User: The target is the bacterial type III secretion apparatus protein OrgA/MxiK: MNDRFDIQGAVTRVMYQPADYLHSSRLFSGLPPAAQSASYRRMQNAAIMDHYRLPRERDFDLFSPLVIPLMRHWQQLPAVSCYLDMFIRHAYGLPDNTVPDLSQQAFLSLSPVLPLPEWPQADKQPDIPAVLPGQIAMTQLLSGFSPALAARFQLMTDASLSPADIRLPHLPDSLLPLVLHYVPFTA

The starting design is a 64-residue minibinder: MKKMSKKERNEEQIEFYEKLLKIIKKQIDEILNSDDDDDDDEEELEELEEYTKAIYKRIKKLKK

Backbone model:
């Protein structure tokens, strides 16, 4: 019970230190490991935020009940988005050749009680790359809460994948706190 | 589905590194124009010059 989570430190890292979570396929990942100084790290983060035009101001309420689960899950948000990916593929009948584990199955069991809106373009889709609907869903859900966080989540995704041709319907806002509840924390 | 070729990704990386170089050169200039001659500034200058060299080398590799 002395499990103290440093929420303000976590928010500061997510907002101003994207070098800490940038996907390895992104521009920064090719730099030499000799970049160890705090000054250089600040310059890297400034360049990342400038290049991707990340919103600099925090646009969400620190007292929102979403903040703690989001900050605690931040490093594993791509894994969280995989839960969304499976849920969406299940709900819309898209091909899915993954085998869900127990926590993923528990999340999927919510499908009958969490109706998703119709998606008219679903049957027009060719093979949709793995994880892509989940990443789009996470971005959409985060955008409804914080565009600043949504932009930062996109930096955690593989740069070689593009979601531009896939447009999900408006997903219920409750999906975000629910998926965060079902994903186990990693140490 | 795929919007970016490898060439386009390399060009984006070069743009990023050029922005990083601009920020680094600004920091180097601020250190050189400061009246503070301490050992930490000289160590930082040496590190920034190494990073500058490494970044130029990376840009050259991306251009082939």
């Amino acid at each position: 019970m002395n499990d103290r989570f440093d929420i303000q430190g976590a928010v500061t890292r997510v907002m101003y230190q994207p070098a800490d979570y940038l996907h390895s396929s992104r521009l920064f990942s090719g730099l030499p490991p000799a970049a160890q100084s705090a000054s250089y790290r600040r310059m890297q983060n400034a360049a990342i935020m400038d290049h991707y035009r990340l919103p600099r101001e925090r646009d969400f309420d620190l007292f929102s009940p979403l903040v703690i689960p989001l900050m605690r899950h931040w490093q594993q948000l791509p894994a969280v988005s995989c839960y969304l990916d499976m849920f969406i593929r299940h709900a819309y009948g898209l091909p899915d050749n993954t085998v869900p584990d127990l926590s993923q199955q528990a999340f999927l069991s919510l499908s009958p009680v969490l109706p998703l809106p119709e998606w008219p373009q679903a049957d027009k889709q060719p093979d949709i790359p793995a994880v892509l609907p989940g990443q789009i869903a996470m971005t959409q859900l985060l955008s409804g809460f914080s565009p600043a966080l949504a932009a930062r989540f996109q930096l955690m995704t593989d740069a070689s994948l593009s979601p531009a041709d896939i447009r999900l319907p408006h997903l219920p806002d409750s999906l975000l706190p629910l998926v965060l509840h079902y994903v186990p924390f990693t140490a | 589905m795929k919007k970016m070729s490898k060439k386009e990704r390399n060009e984006e990386q070069i743009e990023f590194y050029e922005k990083l170089l601009k920020i680094i050169k600004k920091q180097i200039d601020e250190i050189l124009n400061s009246d503070d001659d301490d050992d930490d500034d000289e160590e930082e200058l040496e590190e920034l010059e190494e990073y500058t060299k490494a970044i130029y080398k990376r840009i050259k590799k991306l251009k082939k």

Where do they meet?

Reply: The binder's two helices lie against a helical stretch of the target, including Tyr40, Met43, Ala47 and His51, and the nearby loop bearing Leu27 and Phe28. Structures and binding changes alike are computed, not measured, with each outcome reflecting how a prediction model rates the variant's interface.

User: What does mutating the binder's lysine 3 to glutamate do?

Reply: Lys3, in the opening loop, has no stable contact with the target. Predicted affinity is essentially unchanged, so the starting design remains the running best. Glu3 finds no partner either, which probably explains why reversing the charge matters so little.

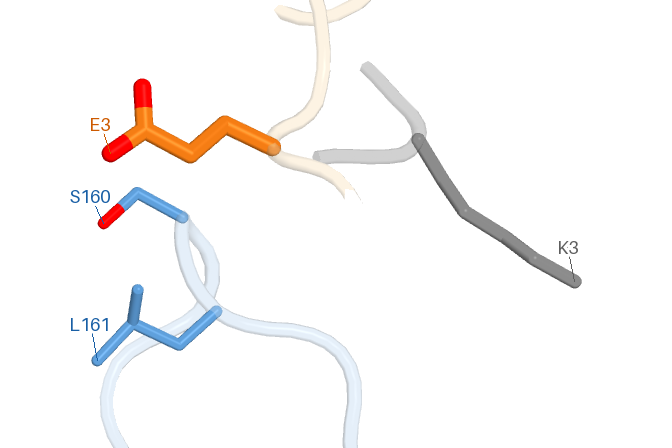
Lysine 3 to glutamate near target Ser160 and Leu161, with the old binder overlaid on the new pose, the old side chain gray, the new orange and target residues blue. In every panel, a dashed line is a polar contact in that particular model; the discussion ignores those that don't recur across predictions.

User: What about glutamate 15 to lysine with phenylalanine 16 to tyrosine?

Reply: Both are in the first helix. Glu15 grazes target His51, while Phe16 nestles among Leu27, Phe28, Ala47, Ile48 and His51. The calculation is indifferent, and neither mutation is kept. Lys15 still grazes His51, and Tyr16 retains all those neighbors except Leu27, suggesting that either aromatic ring fits.

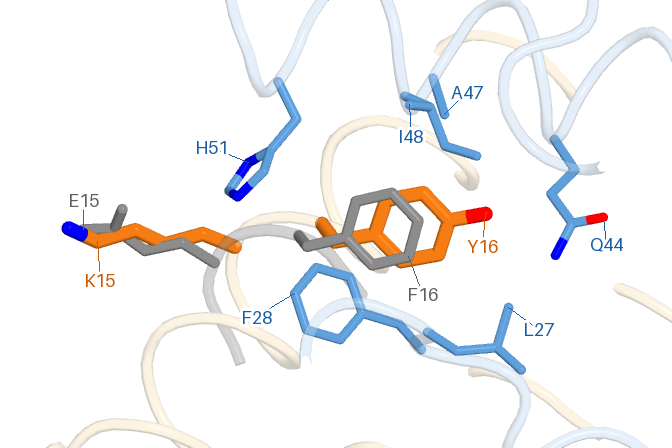
Phenylalanine 16 to tyrosine and glutamate 15 to lysine, with target Leu27, Phe28, Ala47, Ile48 and His51.

User: And tyrosine 51 to isoleucine?

Reply: The binder's Tyr51, in the second helix, rests against target Tyr40. This mutation is predicted to improve binding and enters the running best. Ile51 keeps that contact, and binder Glu47 gains a hydrogen bond to target Ser37. A more compact hydrophobic side chain may let the helix settle closer.

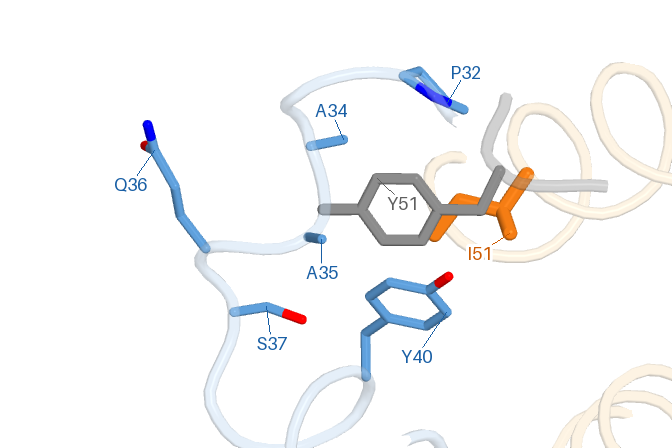
Tyrosine 51 to isoleucine, with target Ala34, Ala35, Ser37 and Tyr40.

User: How does methionine 1 to serine fare alongside methionine 4 to leucine?

Reply: In the running best's opening loop, Met1 touches target Ser162, and Met4 has no lasting partner. Predicted affinity rises, and both mutations carry forward. Neither new residue holds on to the target, although binder Ile51 now reaches target Ala35. The contacts do not really explain the gain.

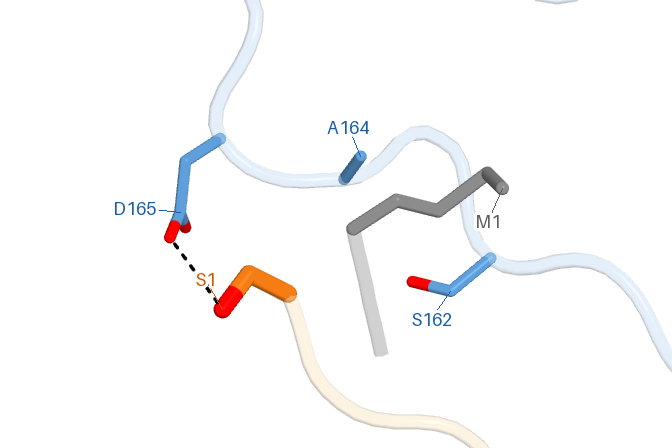
Methionine 1 to serine near target Ser162, Ala164 and Asp165, with the old binder overlaid on the new pose.

User: What happens with glutamine 27 to methionine and arginine 58 to proline?

Reply: Gln27, in the first helix, lies against target Met43, and Arg58, in the second, against Phe28. The variant is strongly disfavored by the calculation and is dropped. The model cannot place it reliably, so no new contacts can be read. Proline lacks the backbone hydrogen a helix needs, making it a plausible but unproven cause.

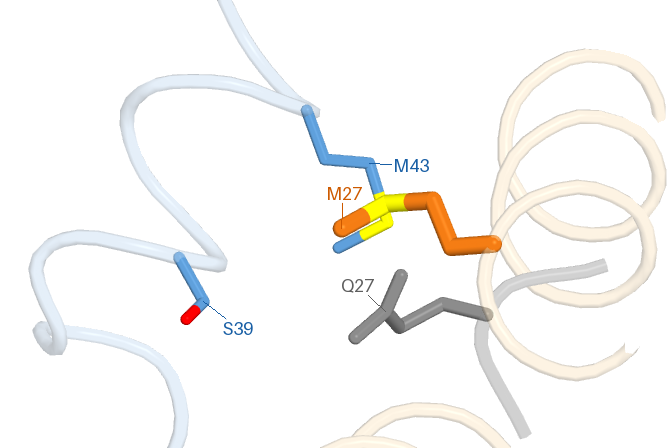
Glutamine 27 to methionine, with target Ser39 and Met43.

User: And glutamate 47 to aspartate with alanine 54 to glycine?

Reply: On the second helix, Glu47 touches target Ala34, while Ala54 brushes Phe28, Gly30, Leu31 and Pro32. Predicted affinity falls, so the running best stands. Asp47 still meets Ala34, but Gly54 brushes only Leu31 and Pro32. Both replacements are smaller and less suited to helices, so either could loosen this segment.

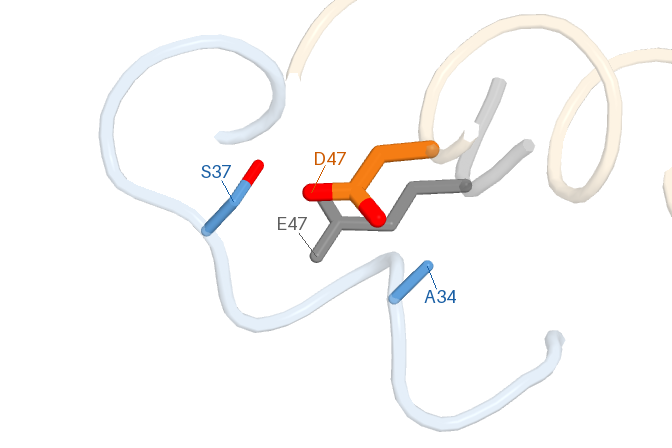
Glutamate 47 to aspartate, with target Ala34 and Ser37.

User: What of phenylalanine 16 to serine with arginine 58 to tryptophan?

Reply: In the running best, Phe16 sits against target Ala47, Ile48 and His51, and Arg58 against Phe28. The pair is computed to be highly unfavorable and is discarded. No trustworthy arrangement of the complex emerges. Small, polar serine would probably leave the ring's hydrophobic site empty, though the bulky tryptophan may also interfere.

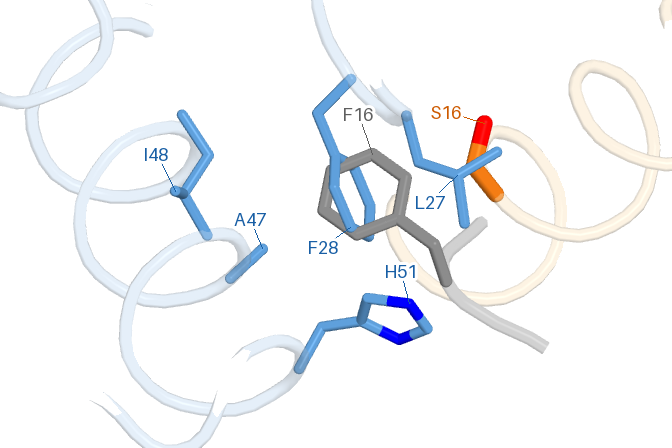
Phenylalanine 16 to serine, with target Leu27, Phe28, Ala47, Ile48 and His51.

User: Suppose those mutations are phenylalanine 16 to leucine and arginine 58 to valine?

Reply: Again, Phe16 starts against target Ala47, Ile48 and His51, and Arg58 against Phe28. This variant is predicted to impair binding and is not kept. Leu16 touches Phe28, Ile48 and His51 but misses Ala47, and Val58 meets Gly30 instead of Phe28. Leucine may fill the site less fully than a ring, but valine could share the blame.

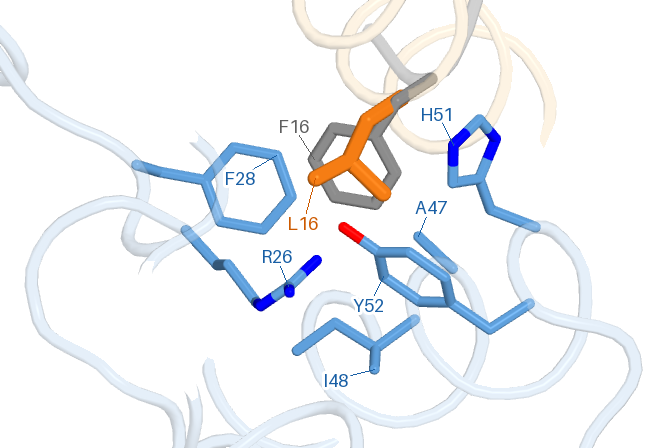
Phenylalanine 16 to leucine, with target Phe28, Ala47, Ile48 and His51.

User: What does glutamate 12 to isoleucine do?

Reply: Glu12, in the first helix, only skims target His51 and Tyr52. Predicted affinity falls sharply, leaving the running best in place. Ile12 skims His51 alone, and binder Ala54 picks up target Pro32. Such small shifts do not explain the loss, though a purely hydrophobic side chain may be ill suited to this edge of the interface.

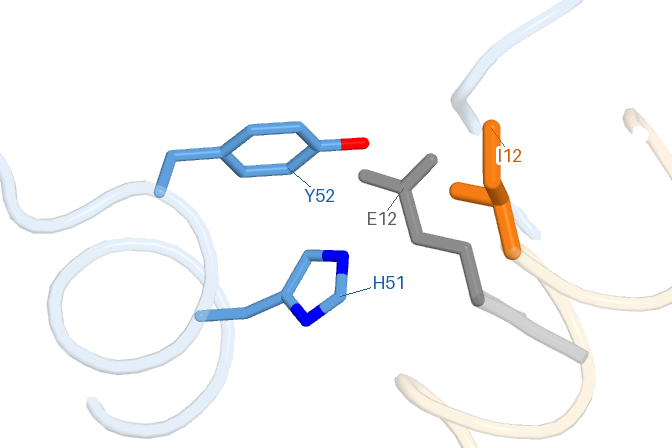
Glutamate 12 to isoleucine, with target His51 and Tyr52.

User: How about tyrosine 17 to glutamate with lysine 19 to glutamine?

Reply: Both belong to the first helix. Tyr17 leans on target Phe28, while Lys19 forms a salt bridge with Asp50 and lies against His51. The combination is computed to be very unfavorable and is set aside. Glu17 hardly reaches Phe28, and Gln19 trades the salt bridge for a hydrogen bond to His51. A charge beside the hydrophobic Phe28 may be costly, but the two effects cannot be separated.

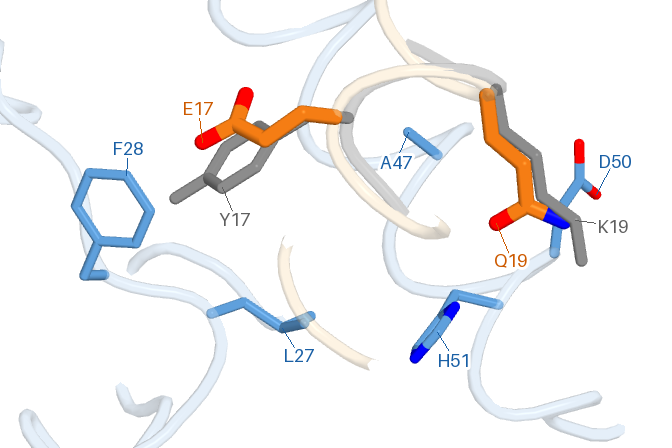
Lysine 19 to glutamine and tyrosine 17 to glutamate, with target Phe28, Asp50 and His51.

User: And glutamate 15 to aspartate with leucine 48 to valine?

Reply: Here Glu15 contacts target His51, and Leu48, on the second helix, contacts Met43. The calculation heavily disfavors the variant, so it goes no further. Asp15 adds a hydrogen bond to His51, but Val48 loses Met43, and binder Lys19 loses its salt bridge. Valine may simply be too short to maintain the hydrophobic packing, although aspartate could also weaken the first helix.

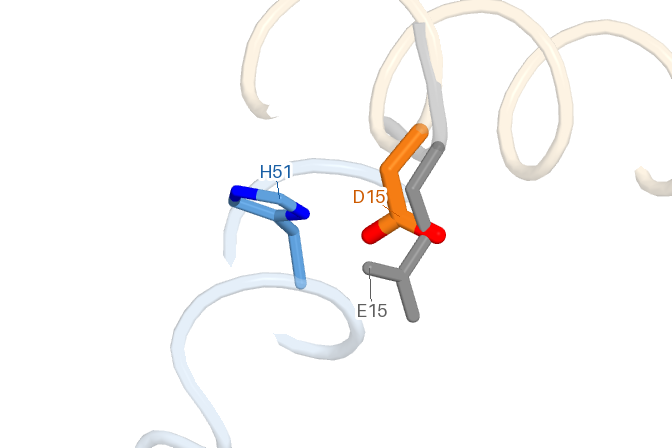
Glutamate 15 to aspartate, with target His51.

User: What about leucine 48 to isoleucine with isoleucine 51 to phenylalanine?

Reply: Leu48 rests on target Met43, and Ile51 on Ala34, Ala35 and Tyr40. Predicted affinity drops steeply, and neither mutation is adopted. Ile48 keeps Met43, Phe51 keeps Ala35 and Tyr40 but loses Ala34, and binder Lys19's salt bridge disappears. Isoleucine's earlier advantage over tyrosine suggests that rings fit position 51 less well, though the altered branching at 48 may contribute.

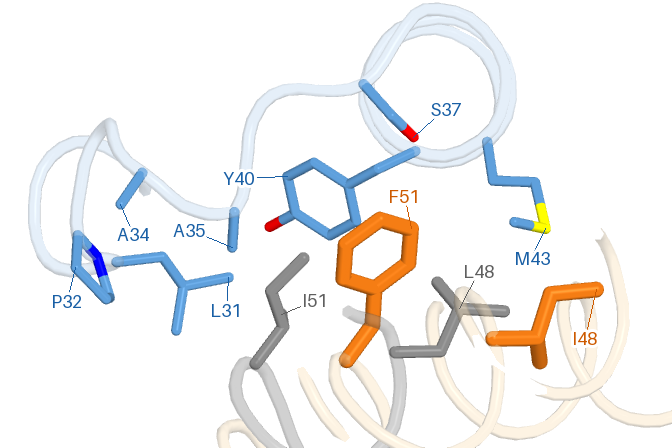
Isoleucine 51 to phenylalanine and leucine 48 to isoleucine, with target Ala34, Ala35, Tyr40 and Met43.

User: How do tyrosine 17 to arginine and lysine 19 to tyrosine fare?

Reply: Tyr17 begins against target Phe28, and Lys19 against His51 with its salt bridge to Asp50. Together the mutations are predicted to impair binding, so the running best holds. Arg17 still touches Phe28, while Tyr19 lies against Ala47 and hydrogen bonds to Asp50. Binder Ile23 loses target Ala46. A charge at 17 or extra bulk at 19 might be responsible.

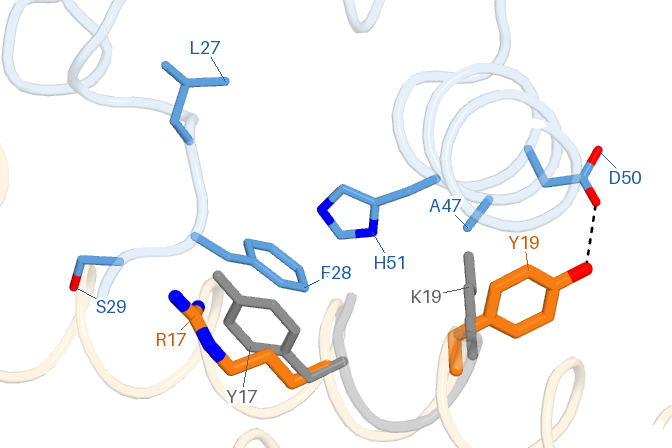
Lysine 19 to tyrosine and tyrosine 17 to arginine, with target Phe28, Ala47, Asp50 and His51.

User: And glutamate 12 to threonine with tyrosine 17 to alanine?

Reply: Glu12 lightly touches target His51 and Tyr52, and Tyr17 sits on Phe28. Predicted affinity holds about level, and the running best is unchanged. Thr12 still grazes His51, and even little Ala17 reaches Phe28. Apparently neither the charge at 12 nor the ring at 17 is essential. Threonine branches like isoleucine, so its hydroxyl may be why it is tolerated.

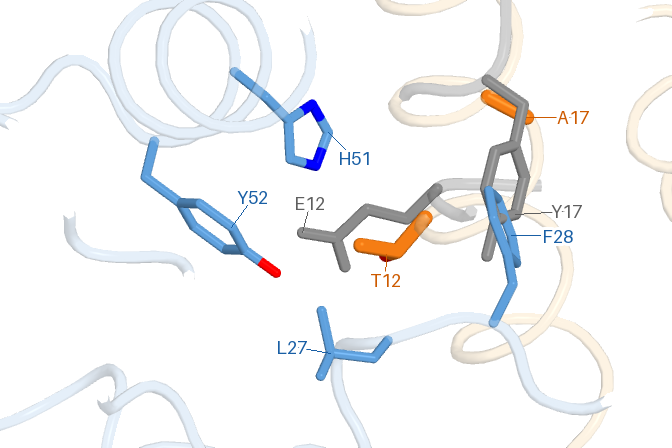
Tyrosine 17 to alanine and glutamate 12 to threonine, with target Leu27, Phe28, His51 and Tyr52.

User: What happens with lysine 3 to threonine and lysine 19 to isoleucine?

Reply: Lys3 now brushes target Ser160 and Leu161, while Lys19 pairs with Asp50 and touches His51. The variant is favored by the calculation and becomes the running best. Thr3 settles against Ser160, Ile19 packs against Ala47 and His51, and binder Gln13 gains a hydrogen bond to the backbone of target Leu27. The salt bridge is evidently dispensable. Hydrophobic packing may more than replace it, though neither mutation can be credited alone.

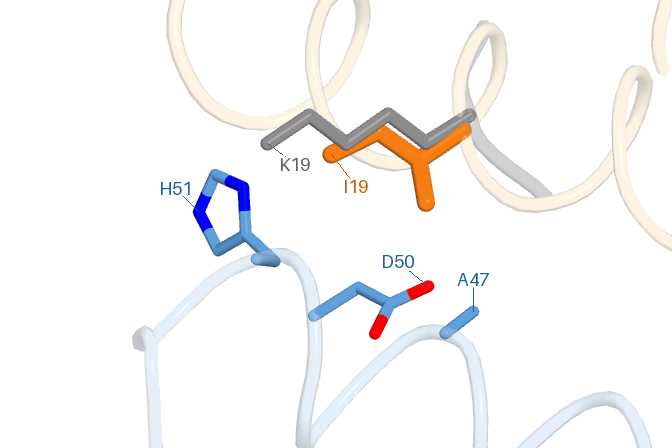
Lysine 19 to isoleucine, with target Ala47, Asp50 and His51.

User: Which design is best overall?

Reply: That last variant, carrying Ser1, Thr3, Leu4, Ile19 and Ile51. Its interface is confidently modelled, and its predicted binding is far better than the starting design's.

Its sequence is: SKTLSKKERNEEQIEFYEILLKIIKKQIDEILNSDDDDDDDEEELEELEEITKAIYKRIKKLKK

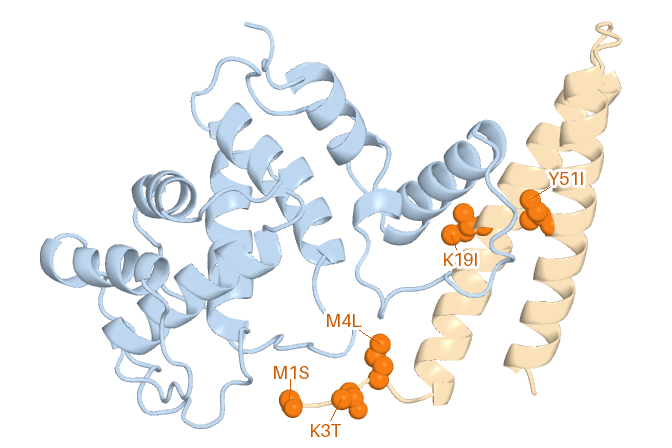
The whole final complex, with the target pale blue, the binder pale orange and side chains that differ from the start as orange spheres.

User: So what does this target want from a binder?

Reply: The predictions favor a hydrophobic face with polar edges. On the binder's first helix, that means an aromatic ring at 16, between the target's Phe28 and His51, with Ile19, Leu20 and Ile23 covering the surface around target Met43 and Ala47. On the second, they favor leucine at 48 against target Met43 and a compact isoleucine at 51 against Tyr40. Around this core, binder Glu12, Gln13, Glu44 and Glu47 hydrogen bond to target His51, Leu27, Ser39 and Ser37, respectively.

The clearest substitution to avoid is isoleucine at 12, where polar residues fare better. Paired mutations also warn, less certainly, against shrinking 16 or 48, placing a charge at 17 or a ring at 51, and putting glycine or proline in the second helix.